# Mutating a minibinder against RNase Sa3

The target is guanyl-specific ribonuclease Sa3 (RNase Sa3) from Burkholderiales.

Target sequence: MARGALVAMLALSVAGQPTTAAARDTTGMMAVVGTIPAADLPNEAQRTLVLIGQGGPFPYAKDGTTFGNYERRLPARKRGYYHEYTVKTRGARNRGARRIICGGDQRAANDCYYTEDHYNSFQRIQR

Starting binder sequence: QEFGKEREYDIILAGRRIRVIIKFISKKNIQIEFPDGEIWYAERNPEDGRFYLDMDNAEPPPEVEILQ

Backbone model:
């Protein structure tokens, strides 16, 4: 937490800048906040599910890698149970915030979750 | 740490000092808004505790050093 330091005006008053802590805290919410039928997913997420069921090939180098669930936002499972996949965000130059996380048999896609906020909250995907 | 709260920081990224807005999503994930309005994400590497920009095709991904 940063405090105090500074501002200064010119010279003058830039020192001792105050804390700017006006934002709303949303990090305490339940991470699995509902379900979503696969047919109601955005088209890009539906395409990602198809690729997962096929075993690839995947467009992003990180697709299929282990998701550690270190923050326990999904149900606890043994290490290596969850794998992550990128859902393309149209127009973005980066990976964006959208992901599918699947556990267990990836090709069966029976235990998958969808996030739009970079792993902060998830909806369980219903097939 | 105050999660979900947006605050201004200076960061070092690829050798450049940039003023950005950071929202700490969790202990491991942050959202970064750059001056041009683009939103990027960075993740804390559990092995060294440092934040790295979430880029797919950079090896290694660039470190985001948060100042102050």
């Amino acid at each position: 937490m940063a405090r105090g330091a500074l501002v200064a005006m010119l010279a003058l008053s830039v020192a001792g800048q105050p804390t700017t802590a006006a934002a709303r805290d949303t990090t305490g919410m339940m991470a699995v906040v509902g379900t979503i039928p696969a047919a109601d997913l955005p088209n890009e997420a539906q395409r990602t599910l198809v690729l997962i069921g096929q075993g690839g090939p995947f467009p992003y180098a990180k697709d299929g890698t282990t998701f550690g669930n270190y923050e326990r936002r999904l149900p606890a499972r043994k290490r290596g149970y969850y794998h992550e996949y990128t859902v393309k965000t149209r127009g973005a130059r980066n990976r964006g915030a959208r992901r599918i996380i699947c556990g267990g048999d990836q090709r069966a896609a029976n235990d998958c979750y969808y996030t739009e906020d970079h792993y902060n909250s998830f909806q369980r995907i219903q097939r | 740490q105050e999660f979900g709260k947006e605050r201004e920081y200076d960061i070092i990224l690829a050798g450049r000092r940039i003023r950005v807005i950071i929202k700490f999503i969790s202990k491991k994930n942050i959202q970064i808004e750059f001056p041009d309005g683009e939103i990027w994400y960075a993740e804390r590497n559990p092995e060294d505790g440092r934040f790295y920009l979430d880029m797919d095709n950079a090896e290694p991904p660039p470190e985001v050093e948060i100042l102050q």

All structures and binding effects described here are computed, not measured.

## Design 1: Y41H

Y41H is predicted to be deleterious. In the parent sequence, Y41 on the binder's fourth strand lies against target G96, A97 and H118, whereas the histidine variant has no reliable placement on the target. Glycine and alanine leave the backbone accessible to a broad ring, and the smaller, more polar imidazole probably covers this patch less well. The mutation is dropped.

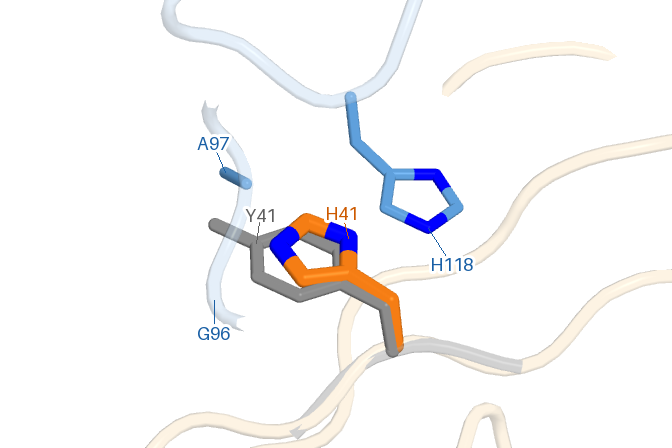
Y41H overlaid on the parent pose near target G96, A97 and H118, with the old side chain in gray, the new one in orange and target residues in blue. Each close-up shows one of several predicted models, with close polar atoms joined by dashes; the discussion ignores those that don't recur across predictions.

## Design 2: R7S and N29R

Together, R7S and N29R score below the parent sequence. Binder R7, on the first strand, has no consistent contact with the target, while N29, on the third, touches and hydrogen bonds to target H118. The variant's binding mode is uncertain. A long, charged arginine may fit poorly where a short amide sat, but an effect of R7S cannot be excluded. Neither is kept.

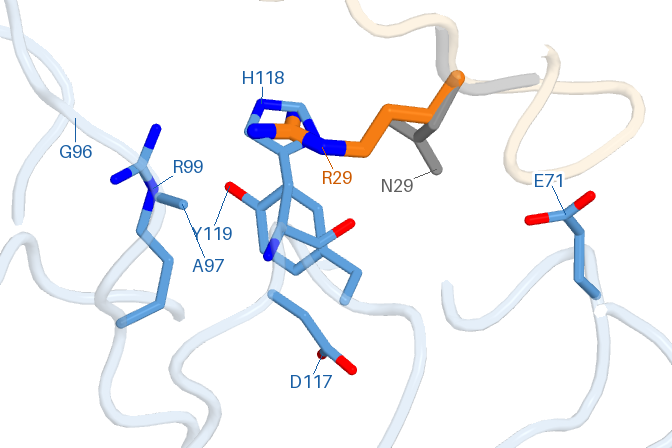
N29R superimposed on the parent pose, with target E71, G96, A97, R99, D117, H118 and Y119.

## Design 3: I39T

I39T is predicted to be neutral. This fourth-strand binder residue hydrogen bonds to target N94 through its backbone, and threonine preserves the bond although the pose shifts. A main-chain contact plausibly tolerates the exchange of one β-branched side chain for another. The parent sequence retains I39.

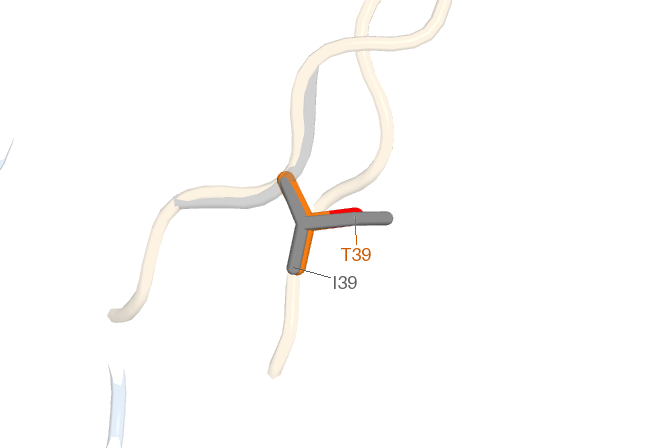
I39T with the parent binder overlaid on the new pose and no target residue near enough to draw.

## Design 4: D54L

The predicted effect of D54L is negative. On the binder's fifth strand, D54 forms salt bridges with target K62, R95 and R99 and a hydrogen bond with H118. With leucine, no well-defined complex emerges. Leucine branches much as aspartate does but has neither charge nor a side-chain acceptor, so it probably leaves this basic cluster without a partner. D54 stays.

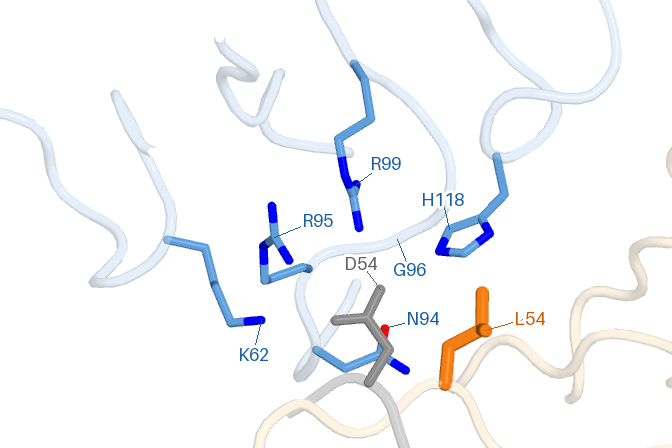
D54L among target K62, N94, R95, G96, R99 and H118.

## Design 5: D36N and Y41W

The combination of D36N and Y41W is predicted to improve binding. Binder loop position 36 makes no lasting target contact with either side chain. W41 rests on target G96, A97 and H118, as tyrosine did, and its larger indole may cover them more fully. The pose also shifts: binder N29 gains a hydrogen bond to the backbone of target H118, while binder K27 loses its backbone hydrogen bond to target E71.

This design alone cannot divide the credit between the mutations. Both enter the parent sequence.

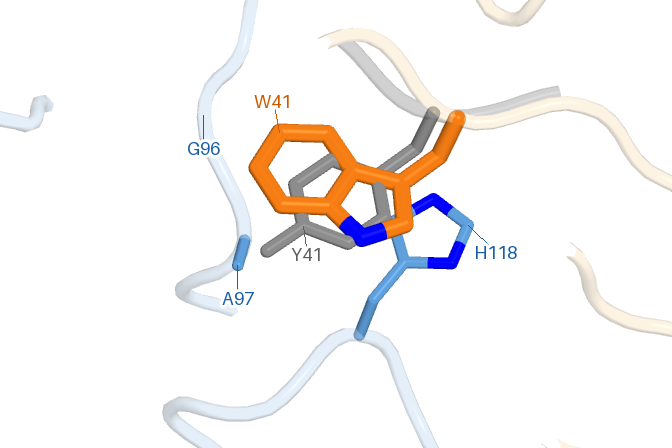
Y41W beside target G96, A97 and H118.

## Design 6: D54W

D54W scores far below the new parent sequence. Binder D54 now pairs with target R95 and R99 and still hydrogen bonds to H118, but the tryptophan variant cannot be placed with confidence. Losing the charge and forcing a bulky ring among polar side chains could both contribute. The mutation is discarded.

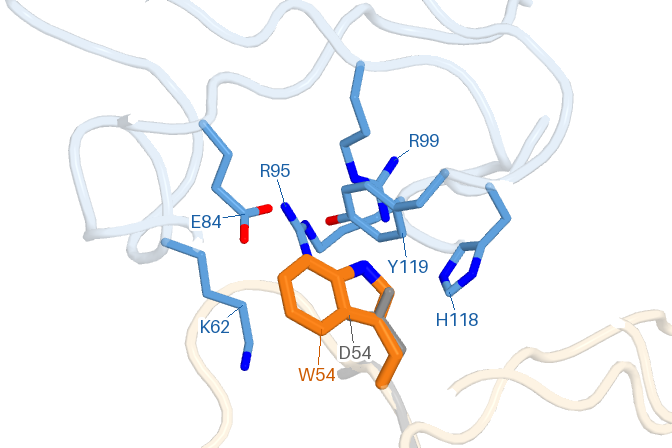
D54W laid over the parent pose, with target K62, E84, R95, R99, H118 and Y119.

## Design 7: W41A

Predicted affinity is much lower with W41A. The mutation removes the binder ring that covers target G96, A97 and H118, and no dependable pose remains. A methyl group presumably cannot span that surface, in line with the earlier loss on shrinking tyrosine to histidine. W41 is retained.

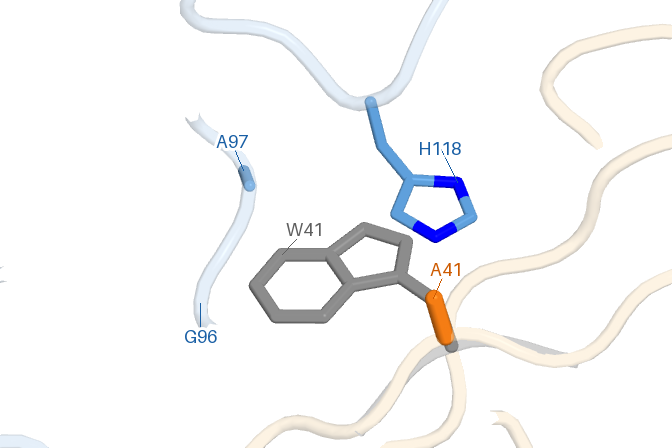
W41A on the parent pose, facing target G96, A97 and H118.

## Design 8: N57T

N57T is predicted to be beneficial. This binder loop residue only grazes target A61, whether it is asparagine or threonine. Elsewhere, binder E43 gains a contact with target Y119. Threonine might adjust the loop that follows binder D54, but the contacts at position 57 do not explain the gain. T57 joins the parent sequence.

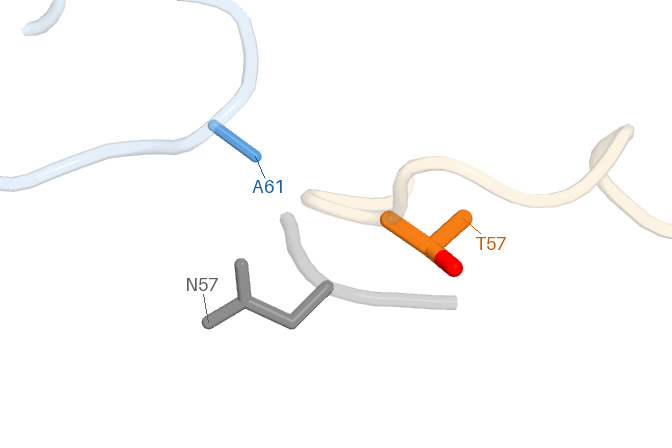
N57T next to target A61.

## Design 9: W41Y

Reverting to tyrosine with W41Y is predicted to impair binding. Either ring sits against target G96, A97 and H118. With tyrosine, binder K28 gains a backbone hydrogen bond to target E71, and binder E43 loses its contact with target Y119.

Because binder N36 is unchanged, this comparison isolates position 41 and supports a contribution from tryptophan in design 5. Broader aromatic coverage is a reasonable explanation for its advantage over tyrosine, and also fits the histidine and alanine results. The parent sequence keeps W41.

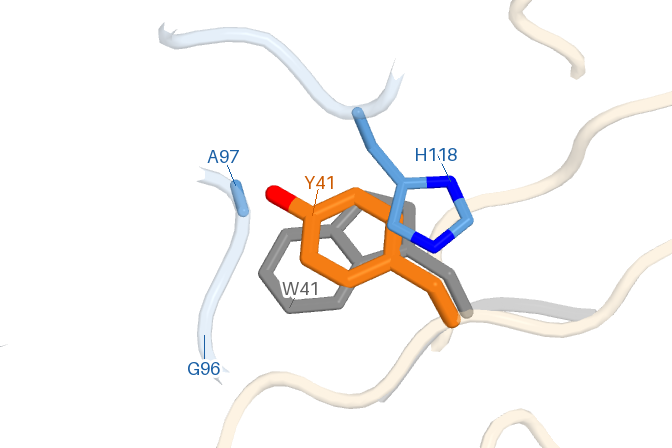
W41Y alongside target G96, A97 and H118.

## Design 10: Q1M and S26A

Q1M with S26A has a strongly negative predicted effect. The binder's N-terminal Q1 has no persistent target contact, whereas S26, on the second strand, hydrogen bonds to target E71. The variant lacks a convincing bound arrangement. Removing a hydroxyl that can donate to the glutamate is the likelier cause, though the mutations are not tested separately. Both are dropped.

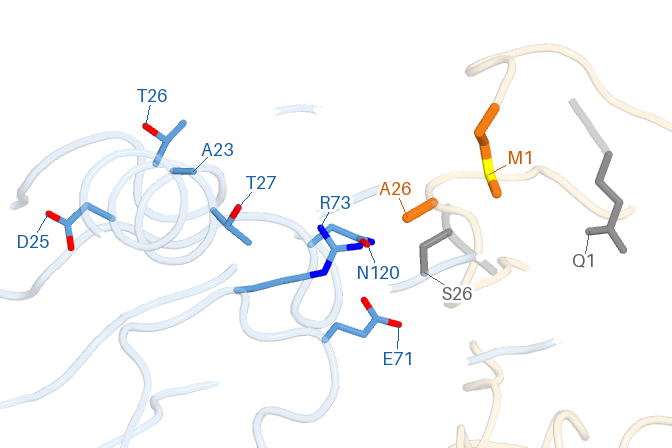
S26A and Q1M with target A23, D25, T26, T27, E71, R73 and N120.

## Design 11: F3E

F3E scores about level with the parent sequence. In the parent model, binder loop residue F3 leans on target A23, R24 and D25. Glutamate holds no regular contact there, and binder K27 also loses touch with target D25. Since these contacts disappear at little apparent cost, they probably contribute little. The mutation is not carried forward.

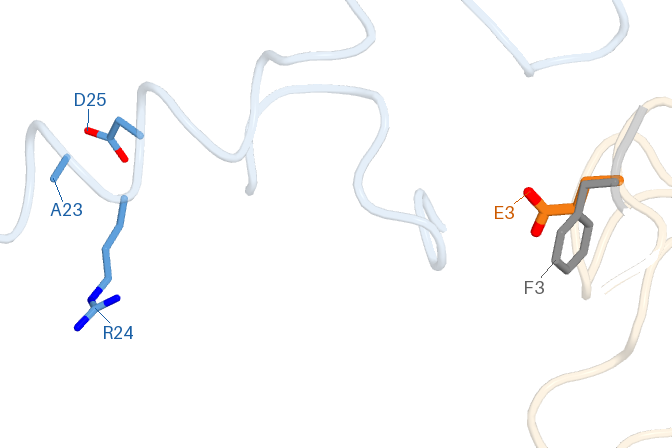
F3E near target A23, R24 and D25.

## Design 12: N29V and D56W

N29V and D56W together are predicted to be highly deleterious. Binder N29 hydrogen bonds to both the side chain and backbone of target H118. Binder loop residue D56 nestles against target Y60, A61 and R95 and hydrogen bonds to the backbone of A61 and K62.

The double mutant has no trustworthy pose. Valine lacks the amide's bonding groups, and tryptophan cannot accept hydrogen bonds as a carboxylate does, so either change could be responsible. Neither is adopted.

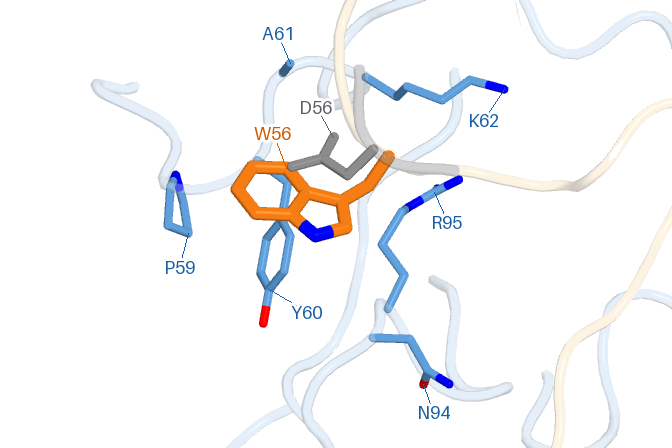
D56W superimposed on the parent pose, with target P59, Y60, A61, K62, N94 and R95.

## Design 13: D54S

With D54S, predicted affinity is far lower. The parent's D54 makes salt bridges to target R95 and R99, and both touches and hydrogen bonds to H118. The serine variant's position on the target is unresolved. Serine is small and polar, so crowding is an unlikely explanation, and the missing carboxylate is what it shares with leucine and tryptophan. D54 remains.

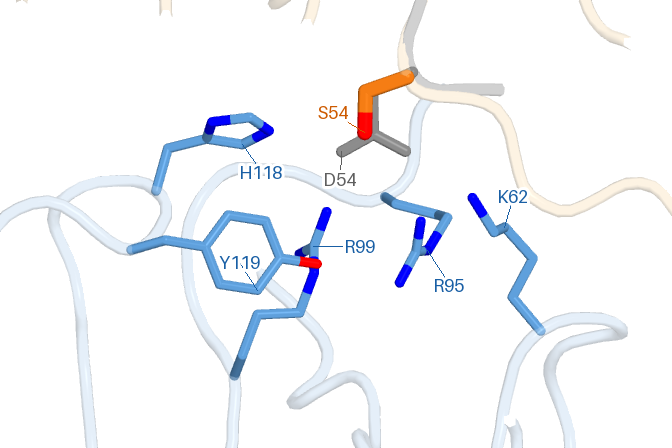
D54S overlaid on the parent pose, with target K62, R95, R99, H118 and Y119.

## Design 14: F34L

The predicted effect of F34L is neutral. Neither residue at this position on the binder's third strand maintains contact with the target. Leucine keeps the site hydrophobic, which may be enough for any role it has within the binder. The parent sequence is unchanged.

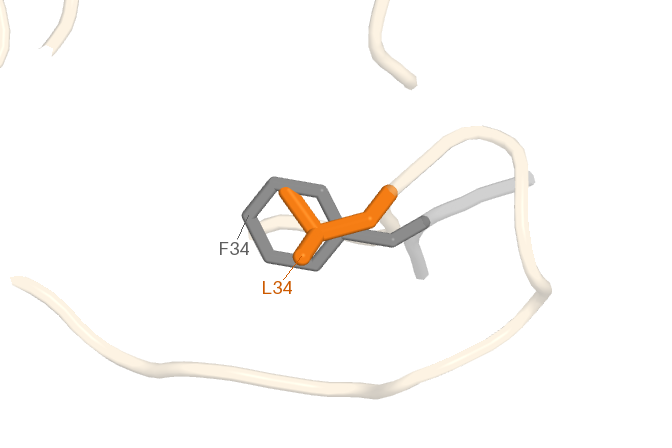
F34L, with no target residue close enough to show.

## Design 15: D54W

D54W, now in the parent sequence carrying T57, is again predicted to impair binding severely. It removes the binder carboxylate that engages target R95, R99 and H118, and once more the complex is poorly defined. The nearby loop mutation does not appear to relax the need for aspartate, which is kept.

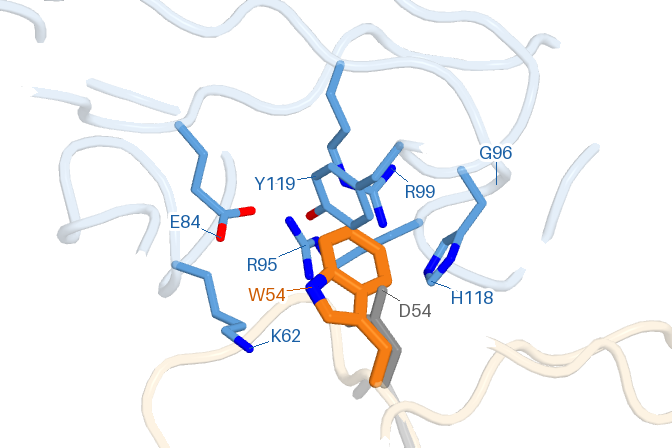
D54W placed on the parent pose, with target K62, E84, R95, G96, R99, H118 and Y119.

## Design 16: E43D

E43D scores far below the parent sequence. On the binder's fourth strand, E43 lies against target H118 and Y119. Aspartate still touches H118 and adds a hydrogen bond to it, but no longer reaches Y119. Binder F3 also loses contact with target A23 and D25, as does binder K27 with target D25.

The charge is the same, so the shorter side chain may fit less well. The contacts do not fully explain so large a drop, especially as similar losses around target D25 are tolerated with F3E. E43 stays.

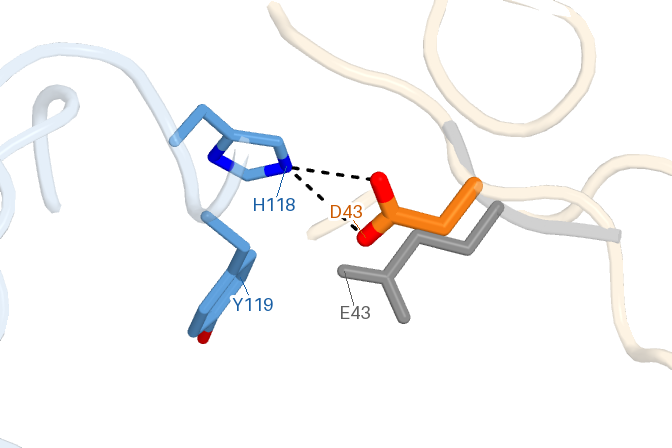
E43D beside target H118 and Y119.

## Design 17: M55Q

M55Q is predicted to be deleterious. Binder loop residue M55 only brushes target K62 and R95. Q55 makes a backbone hydrogen bond to target K62, and binder D54 regains a salt bridge with that lysine. These added contacts do not account for the result, although polar interactions do not always repay the cost of displacing water. The mutation is dropped.

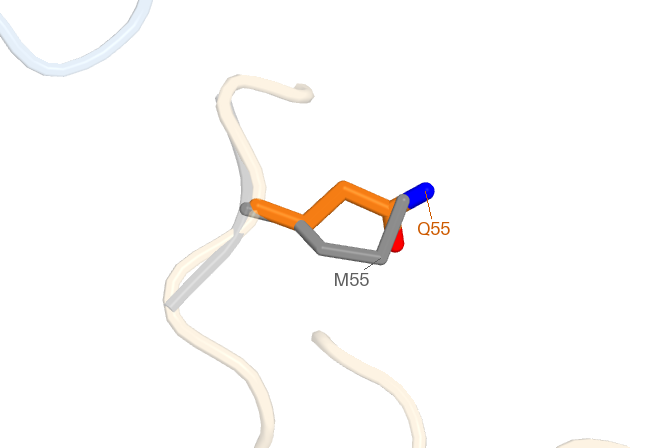
M55Q, with no target residue within drawing distance.

## Design 18: K28Y

Predicted affinity is higher with K28Y. In this binder loop, K28 contacts target T27 and E71, while Y28 rests against E71 alone. Binder K27 picks up a contact with target T27, and binder E43 loses its contact with target Y119, which therefore seems dispensable. The ring may offer a firmer packing surface than flexible lysine, but the contacts give no clear explanation. Y28 is carried forward.

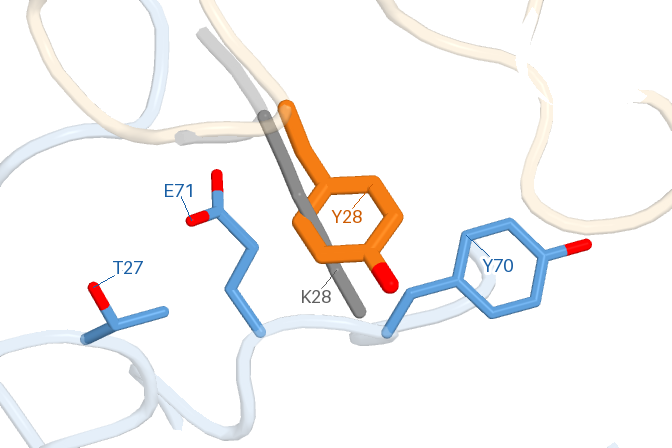
K28Y with target T27, Y70 and E71.

## The final sequence and what the target favors

Design 18 is the best overall. It carries K28Y, D36N, Y41W and N57T, scores far above the starting binder, and has a confidently predicted interface.

Final binder sequence: QEFGKEREYDIILAGRRIRVIIKFISKYNIQIEFPNGEIWWAERNPEDGRFYLDMDTAEPPPEVEILQ

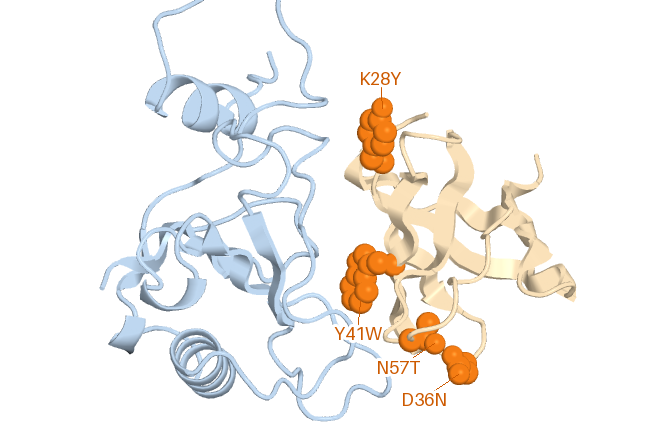
The whole final complex, with the target in pale blue, the binder in pale orange and side chains that differ from the start as orange spheres.

The predictions most clearly favor aspartate at binder position 54, facing target R95, R99 and H118, and a large aromatic at position 41, covering target G96, A97 and H118. Tryptophan is the best residue tried at 41. Beside target H118, binder position 43 strongly favors glutamate over the shorter aspartate. Tyrosine at 28 and threonine at 57 each help in the binder's loops, for less evident reasons.

The predictions also favor keeping short polar side chains around this center: binder S26 for target E71, binder N29 for target H118, and binder D56 for the backbone of target A61 and K62. That evidence is less certain because it comes from paired mutations. Binder E38 pairs with target R93, and binder I25, W40 and P46 touch target N120, N94 and Y70 respectively, but these positions are untested. Binder positions 3, 34 and 39 tolerate the substitutions tried.

The changes to avoid, according to the predictions, are removing the charge at binder position 54, shrinking the ring at 41, shortening the acid at 43 and placing glutamine at 55. The last two score lower despite a new hydrogen bond, so an added contact alone is a poor guide to predicted affinity.